The target was the copper chaperone CopZ from Actinomycetota.

Target sequence: MSQTLIQTSRAREYQVAGMSCTHCVSSVREEVSEIPGVGAVEIDLATGRLVVAGEGVSDDAVAAAVAEAGYEVAR

Starting antibody Fv, numbered sequentially along each chain: VH: EVQLVESGAEVKKPGSSVKVSCMASGGTFTNLTASWVRQAPGQGLEWMGGISYTYGYINYAQKFQGRVTITADASTSTVYMELSSLRSEDTAVYYCARYIRIRLPGGKIKRLWVWGQGTTVTVSS VL: QSALTQPASLSGSPGQSITISCSGSSSDLGDFNWISWYQQHPGKAPKLIIYDVSKRPSGVSDRLSGSKSGTTASLTISGLQAEDEADYYCSSRDPSQTYVFGGGTKLTVL

Here is the predicted structure of the unmutated complex.
């Protein structure tokens, strides 16, 4: 369900360093979902992959939200 | 321990304004994300608006657009709500609810939504 | 009129399981909405008991669980106890960071 929604909207993909548990995933999801315009957030803990779908969402906003969760977007 | 302290009860006349404050205590907080929610006597919860300096927004419920102003002062960790052109139906308890981040051992961050005790505003002639 | 519809009241006996529904439009209870539940005892501020459909904050009993199917969110309380007697509200946050609440459900434990 969630991956299908991300594929049908404008989505961007990020690599997040330092996530090692399910609470880490929840923290990142909660912070990223507070960015105005974010519709969907998908995170794969095993790979550190973060997919953000929405309108008007900048890379800087996503990086800031990931930092607020205690992690870092890798280059 | 983190607590939200709202300003004291107010009795107001129709047509006036009220400004309610909500201060976080028990730590130093630089990230201000807050909502204001009111509850008229015997009624349900009603969202009025919210603010986040972290994510750069101030939003108001359509019902209150033009009458409500939400502001914040990061240096005092205080959020304010001002409601103008008061009417008798604005008699309610006004709650602030805030997003609080707590750093735990091991570098984890716990997030809490904490509610203030509520501020009773009575509007009568 | 509340954007989210809840039954006005429900009752149950101690030990029973009870489910409170919260229904709305696809714009209020769709896949892009952040769904929460609050418990409010008389004279007290509301307390967050469920967020993001089904997650419990620290200190909230595992007797409380949340779910969502289509445009209906549900709060289930198992092993009903006297302290569960309270008002319960669902809420929804959309991508533009605006919220709506349900009308509330008064739960009575008999």
């Amino acid at each position: 369900m969630s991956q299908t929604l991300i594929q049908t909207s404008r989505a961007r993909e990020y690599q997040v360093a330092g996530m090692s548990c399910t609470h880490c995933v929840s923290s990142v999801r909660e912070e990223v979902s507070e960015i105005p315009g974010v519709g969907a957030v998908e995170i794969d803990l095993a790979t550190g992959r973060l997919v953000v779908a929405g309108e008007g969402v900048s890379d800087d906003a996503v990086a800031a939200a990931v930092a607020e969760a205690g992690y870092e977007v890798a280059r | 321990e983190v607590q939200l302290v709202e300003s004291g009860a107010e009795v107001k006349k129709p047509g006036s304004s009220v400004k309610v404050s909500c201060m976080a205590s028990g730590g130093t907080f630089t990230n201000l994300t807050a909502s204001w929610v009111r509850q008229a006597p015997g009624q349900g919860l009603e969202w009025m608006g919210g603010i986040s300096y972290t994510y750069g927004y101030i939003n108001y419920a359509q019902k209150f657009q033009g009458r409500v102003t939400i502001t914040a002062d990061a240096s005092t960790s205080t959020v304010y709500m001002e409601l103008s052109s008061l009417r008798s139906e604005d008699t309610a308890v006004y709650y602030c609810a805030r997003y609080i981040r707590i750093r735990l051992p091991g570098g984890k961050i716990k997030r809490l939504w904490v509610w203030g005790q509520g501020t009773t505003v009575t509007v009568s002639s | 009129q509340s954007a989210l519809t809840q039954p006005a009241s429900l009752s149950g006996s101690p030990g029973q399981s009870i489910t409170i529904s919260c229904s709305g439009s696809s714009s209020d209870l769709g896949d892009f909405n952040w769904i929460s539940w609050y418990q409010q005892h008389p004279g007290k501020a509301p307390k967050l008991i469920i967020y993001d459909v089904s997650k419990r904050p620290s200190g909230v009993s595992d007797r409380l669980s949340g779910s969502k199917s289509g445009t209906t969110a549900s709060l289930t309380i198992s092993g009903l106890q006297a302290e569960d007697e309270a008002d319960y509200y669902c809420s929804s946050r959309d991508p533009s960071q605006t919220y709506v609440f349900g009308g509330g459900t008064k739960l009575t434990v008999l």

All structures and binding outcomes here were computed predictions, not measurements.

The first mutant changed heavy-chain arginine 111 to histidine, light-chain tryptophan 34 to asparagine and light-chain arginine 93 to histidine. Predicted affinity decreased sharply from the starting design. The heavy-chain arginine had formed salt bridges with target Glu30 and Glu31, and the light-chain arginine with target Glu34, while the tryptophan lay against target Arg29, Glu30 and Ser33. The mutant could not be placed reliably, perhaps because mostly neutral histidines were poor partners for this acidic helix.

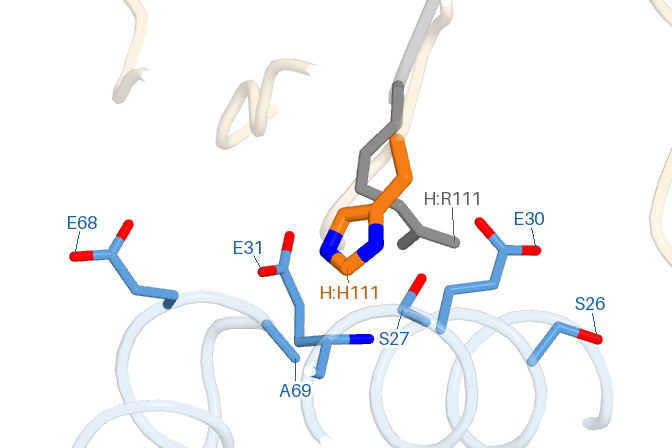
Heavy-chain arginine 111 to histidine near target Ser27, Glu30 and Glu31, with the old side chain gray, the new one orange and target residues blue. Here and below, any dashes link polar atoms that lie close in one sampled model; the text counts only contacts that most of the models share.

Changing heavy-chain threonine 33 to tyrosine, tyrosine 99 to tryptophan and arginine 101 to tyrosine was predicted to be very harmful. Heavy-chain Tyr99 had hydrogen-bonded to target Glu31, and heavy-chain Arg101 had paired with target Glu31 and Glu68. No dependable complex emerged. Lost charge and added aromatic bulk were both plausible causes.

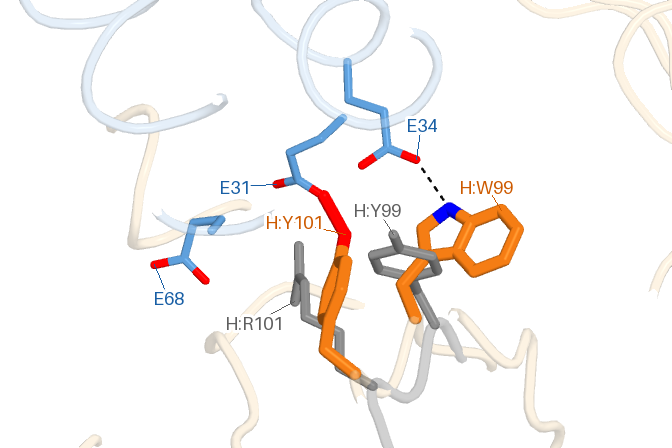
Heavy-chain arginine 101 to tyrosine and tyrosine 99 to tryptophan, with target Glu31, Glu34 and Glu68.

Heavy-chain tyrosine 55 to tryptophan was computed to be unfavorable. The tyrosine had rested against target Glu34, Ile35 and Ala65 and hydrogen-bonded to Glu31. Tryptophan kept that packing and also reached target Pro36, Ala61 and Ala64, but the hydrogen bond disappeared, as did contacts from heavy-chain Asn31 and Thr54 to target Glu68. Broader nonpolar coverage apparently did not repay those losses.

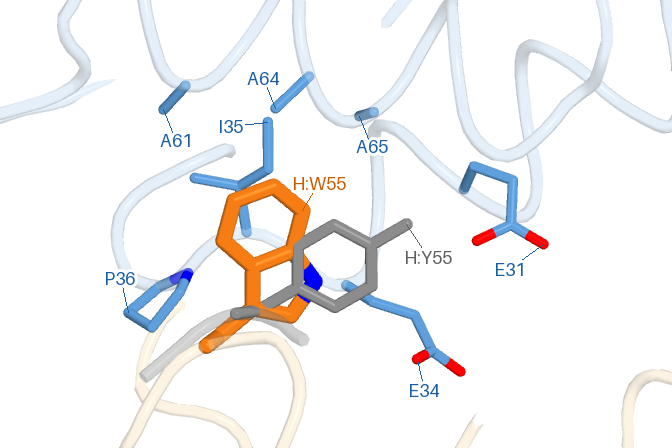
Heavy-chain tyrosine 55 to tryptophan, with target Glu31, Glu34, Ile35 and Ala65.

With heavy-chain tyrosine 55 to asparagine, tyrosine 57 to phenylalanine and tyrosine 99 to arginine, predicted affinity decreased. The arginine formed salt bridges with target Glu31 and Glu34, and the phenylalanine preserved packing against target Pro36. The small asparagine, however, only grazed that proline, giving up the old ring's packing and hydrogen bond. That seemed the likeliest cost, though it was not isolated.

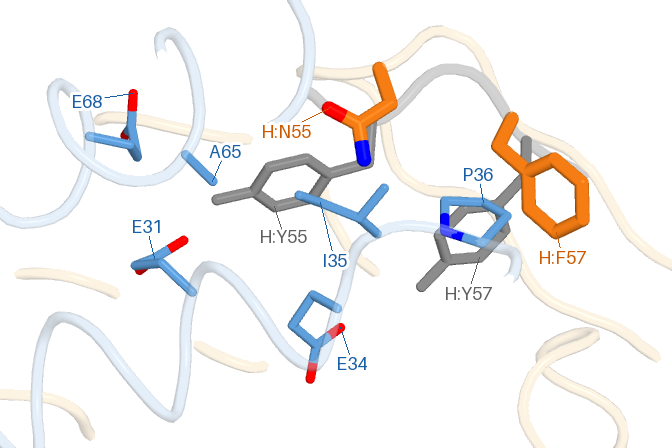
Heavy-chain tyrosine 55 to asparagine and tyrosine 57 to phenylalanine, with target Glu31, Glu34, Ile35 and Pro36.

Heavy-chain threonine 33 to histidine was predicted to be harmful. Both side chains only brushed target Glu34, so local contacts explained little. Elsewhere, heavy-chain Asn31 lost its hydrogen bond to target Glu68, suggesting that the larger ring disturbed its loop.

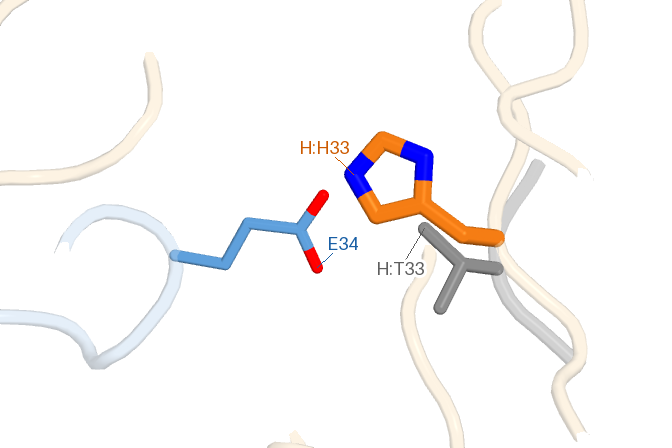
Heavy-chain threonine 33 to histidine, with target Glu34.

A mutant combining heavy-chain tyrosine 57 to methionine with light-chain tyrosine 51 to tryptophan and proline 95 to tyrosine was computed to be strongly unfavorable. Heavy-chain Tyr57 had covered target Pro36, and light-chain Tyr51 had hydrogen-bonded to target Glu30. Light-chain Pro95 had fitted against target Gly37 and Val38, with a backbone-to-backbone hydrogen bond to the glycine. So close an approach may have left no room for tyrosine, but without a trustworthy structure the cause stayed uncertain.

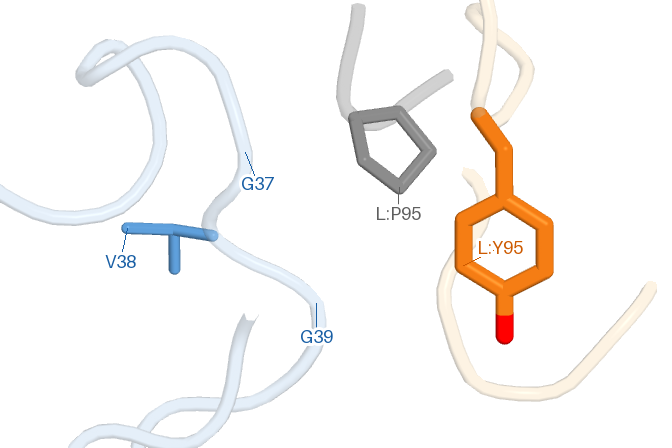
Light-chain proline 95 to tyrosine, with target Gly37, Val38 and Gly39.

With heavy-chain lysine 108 to glutamate, isoleucine 109 to glutamate and lysine 110 to proline, predicted affinity increased, and this mutant replaced the start as the working design. Neither lysine had made firm contact. Heavy-chain Glu108 now settled against target His23, while heavy-chain Glu109 gave up the isoleucine's contact with target Ala69 and, like the proline, only skimmed the surface. Farther away, heavy-chain Thr33 and Tyr57 gained hydrogen bonds to target Glu34, while heavy-chain Arg101 and Arg111 lost their respective bonds to target Glu68 and Ser27. Adding negative charge against an acidic face would ordinarily seem costly, so the edits may together have reshaped the loop and reseated the antibody.

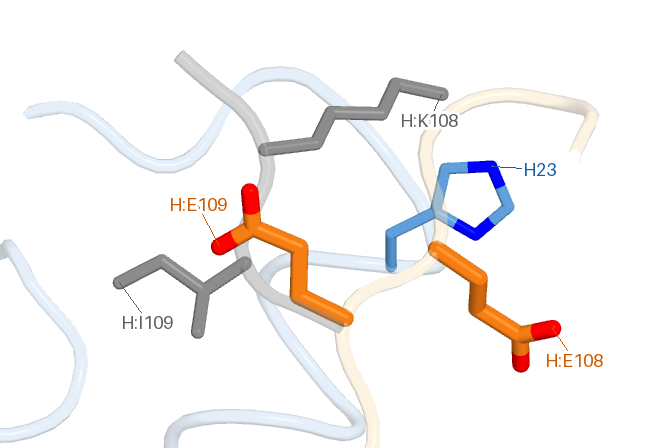
Heavy-chain isoleucine 109 to glutamate and lysine 108 to glutamate, with target His23.

Heavy-chain arginine 101 to threonine was predicted to be severely harmful. In the working design, this arginine hydrogen-bonded to target Ser27 and formed salt bridges with Glu30 and Glu31. Threonine offered neither the reach nor the charge, which probably explained why the mutant found no convincing orientation.

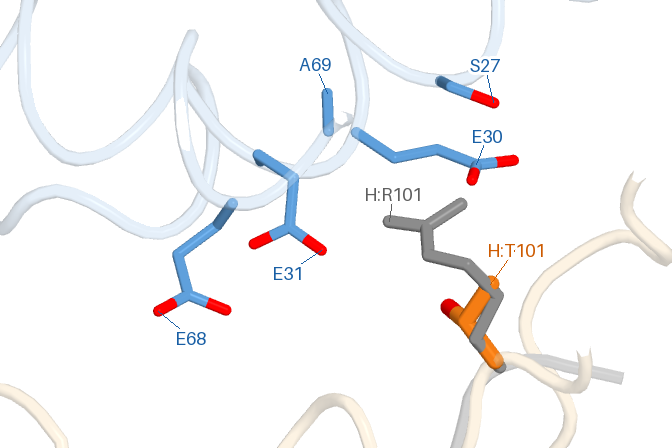
Heavy-chain arginine 101 to threonine, with target Ser27, Glu30 and Glu31.

Heavy-chain tyrosine 99 to glycine brought a large decrease in predicted affinity and left the binding geometry unresolved. The tyrosine now made only glancing contact with target Glu34, too little to explain the result. Its ring may have supported the loop, which glycine would have left more flexible.

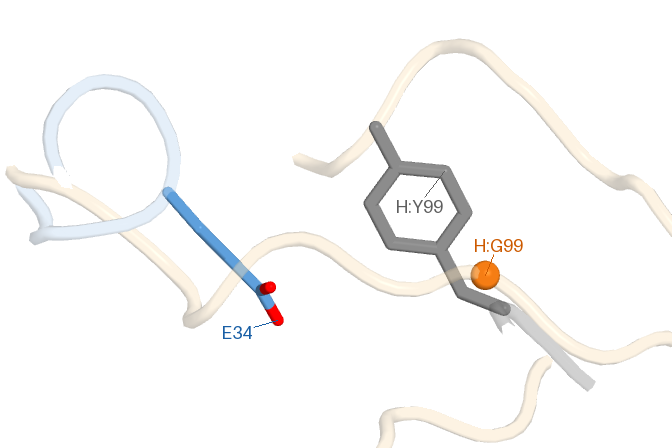
Heavy-chain tyrosine 99 to glycine, with target Glu34.

Heavy-chain tyrosine 53 to threonine was computed to be favorable and joined the working design. Neither residue touched the target consistently, so contacts offered no explanation. An indirect effect on the loop carrying heavy-chain Ser52, Tyr55 and Tyr57 was possible.

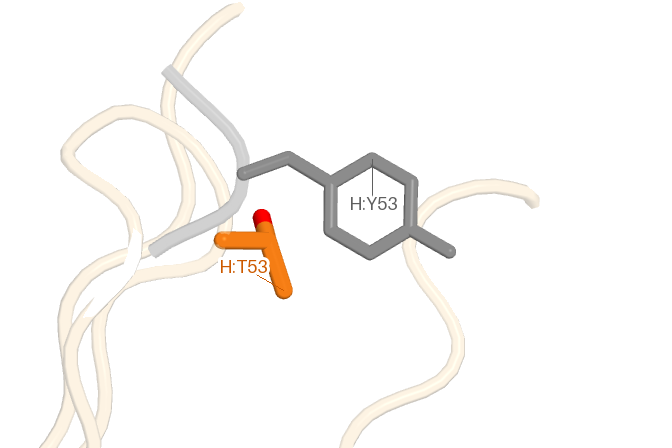
Heavy-chain tyrosine 53 to threonine, with no target residue near enough to draw.

Heavy-chain serine 52 to glycine and tyrosine 57 to aspartate, together with light-chain asparagine 33 to threonine, were predicted to be highly harmful. Both heavy-chain residues had hydrogen-bonded to target Glu34, and the tyrosine had also leaned on target Pro36. The asparagine had merely grazed the target's amino terminus. The complex could not be modelled with confidence, plausibly because two hydrogen-bond donors were removed and a carboxylate was introduced beside the glutamate.

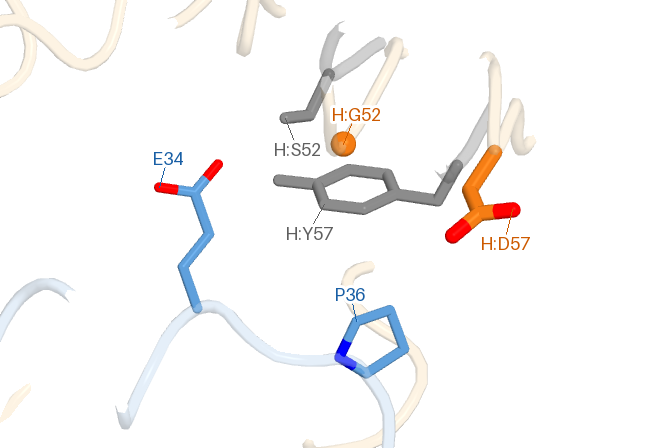
Heavy-chain tyrosine 57 to aspartate and serine 52 to glycine, with target Glu34 and Pro36.

When heavy-chain glutamate 108 to glycine accompanied light-chain phenylalanine 32 to aspartate and proline 95 to alanine, predicted affinity decreased. The glycine lost the glutamate's hydrogen bond and packing with target His23, and the aspartate met target Gly39 and Ala40 where the phenylalanine had touched Leu5. The alanine lost the backbone bond to target Gly37 and most of the proline's packing. The antibody also shifted, perhaps because two of its loops had loosened.

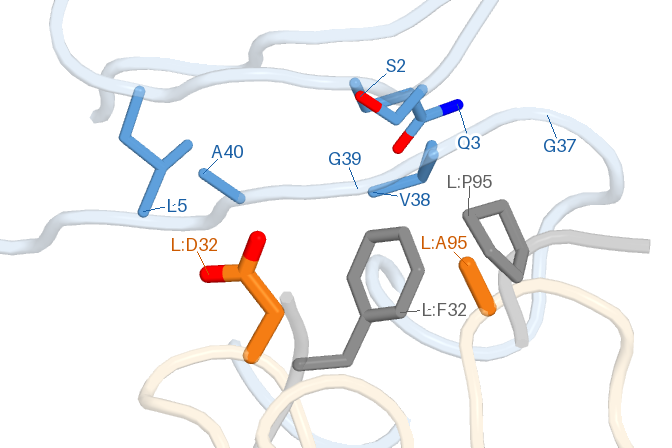
Light-chain proline 95 to alanine and phenylalanine 32 to aspartate, with target Leu5 and Gly37 through Ala40.

Alone, light-chain phenylalanine 32 to aspartate was predicted to be harmless but no help, and was not kept. Its contact moved from target Leu5 to Gly39, and light-chain Trp34 gained packing against target Arg29 and Glu30. Heavy-chain Glu108 lost its hydrogen bond to target His23 with no evident net cost. This pointed tentatively to the proline edit as the previous mutant's liability, without excluding the glycine.

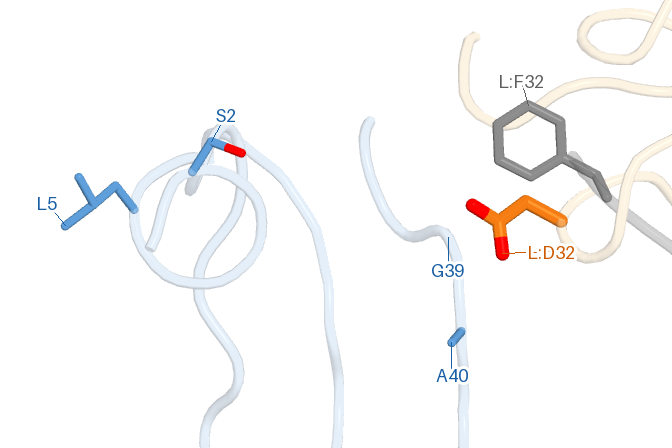
Light-chain phenylalanine 32 to aspartate, with target Leu5, Gly39 and Ala40.

The combination of heavy-chain threonine 33 to asparagine, tyrosine 55 to tryptophan and glycine 107 to asparagine was computed to be very unfavorable. Tryptophan again traded hydrogen bonding to target Glu31 for wider packing, while heavy-chain position 107 stayed marginal beside target His23. The antibody moved, and target Glu34 lost its hydrogen bonds from heavy-chain positions 33, 52 and 57. The collapse of that network probably contributed to the size of the loss.

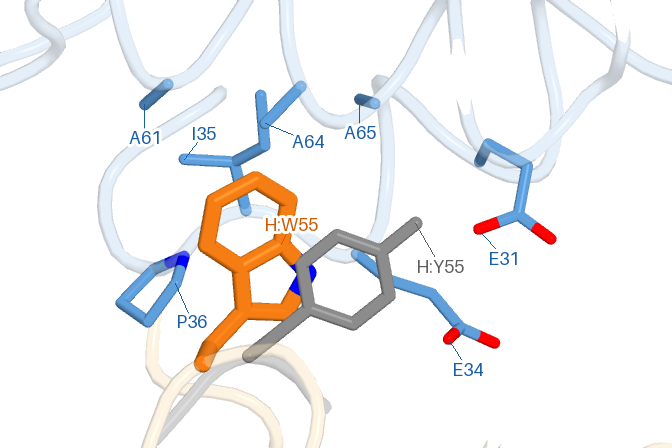
Heavy-chain tyrosine 55 to tryptophan, with target Glu31, Glu34, Pro36 and Ala65.

Heavy-chain tyrosine 99 to arginine, on its own, was predicted to be helpful and entered the working design. Where tyrosine had scarcely reached target Glu30 and Glu34, arginine formed salt bridges with both. Heavy-chain Arg101 lost its own bridge to target Glu30, while heavy-chain Pro110 gained packing against target Ser26 and Ser27. Arginine apparently supplied complementary charge while retaining bulk that glycine lacked. Its earlier appearance in an unfavorable mutant may have reflected the accompanying edits or the different loop sequence.

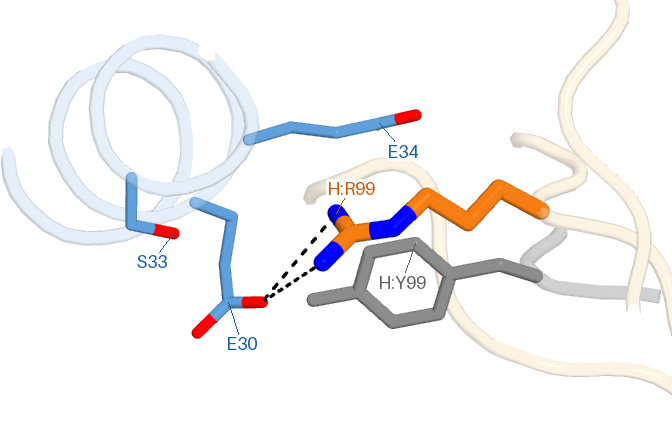
Heavy-chain tyrosine 99 to arginine, with target Glu30, Ser33 and Glu34.

The best design carried five heavy-chain edits: tyrosine 53 to threonine, tyrosine 99 to arginine, lysine 108 to glutamate, isoleucine 109 to glutamate and lysine 110 to proline. Its predicted affinity increased greatly over the start, and its interface was modelled with confidence.

Final sequence: VH: EVQLVESGAEVKKPGSSVKVSCMASGGTFTNLTASWVRQAPGQGLEWMGGISTTYGYINYAQKFQGRVTITADASTSTVYMELSSLRSEDTAVYYCARRIRIRLPGGEEPRLWVWGQGTTVTVSS VL: QSALTQPASLSGSPGQSITISCSGSSSDLGDFNWISWYQQHPGKAPKLIIYDVSKRPSGVSDRLSGSKSGTTASLTISGLQAEDEADYYCSSRDPSQTYVFGGGTKLTVL

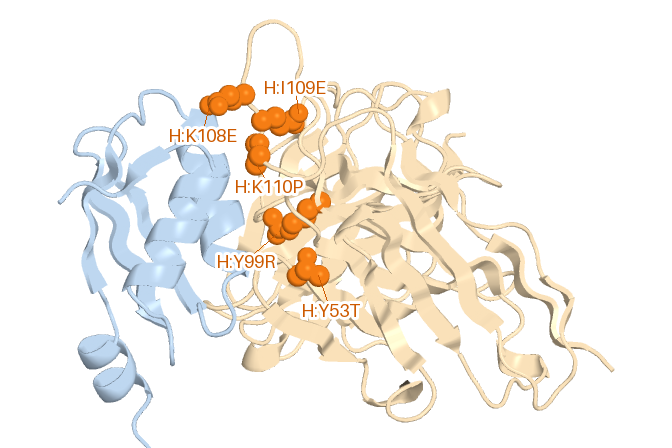
The final complex, with CopZ pale blue, the antibody pale orange and side chains that differ from the start as orange spheres.

Overall, the predictions favored positive charge and hydrogen-bond donors around target Glu30, Glu31 and Glu34. Heavy-chain Arg99 and Arg111 supplied the salt bridges, and heavy-chain Thr33, Ser52, Tyr55 and Tyr57 supplied hydroxyl groups, with the two rings also covering target Ile35, Pro36 and Ala65. Light-chain Trp34, Arg93 and Gln97 gathered around target Ser33, light-chain Asp52 paired with target Arg29, and compact light-chain Pro95 fitted the target's Gly37 loop. Light-chain position 32 tolerated aspartate.

The predictions disfavored tryptophan at heavy-chain position 55, larger residues at heavy-chain position 33, and mutants that stripped donors from target Glu34. They also argued against shortening heavy-chain residues 99 or 101, although the latter was not among the final design's main contacts. Placement of charge appeared to matter more than net charge: the favored design shed two lysines that made little contact and gained an arginine that reached the glutamates.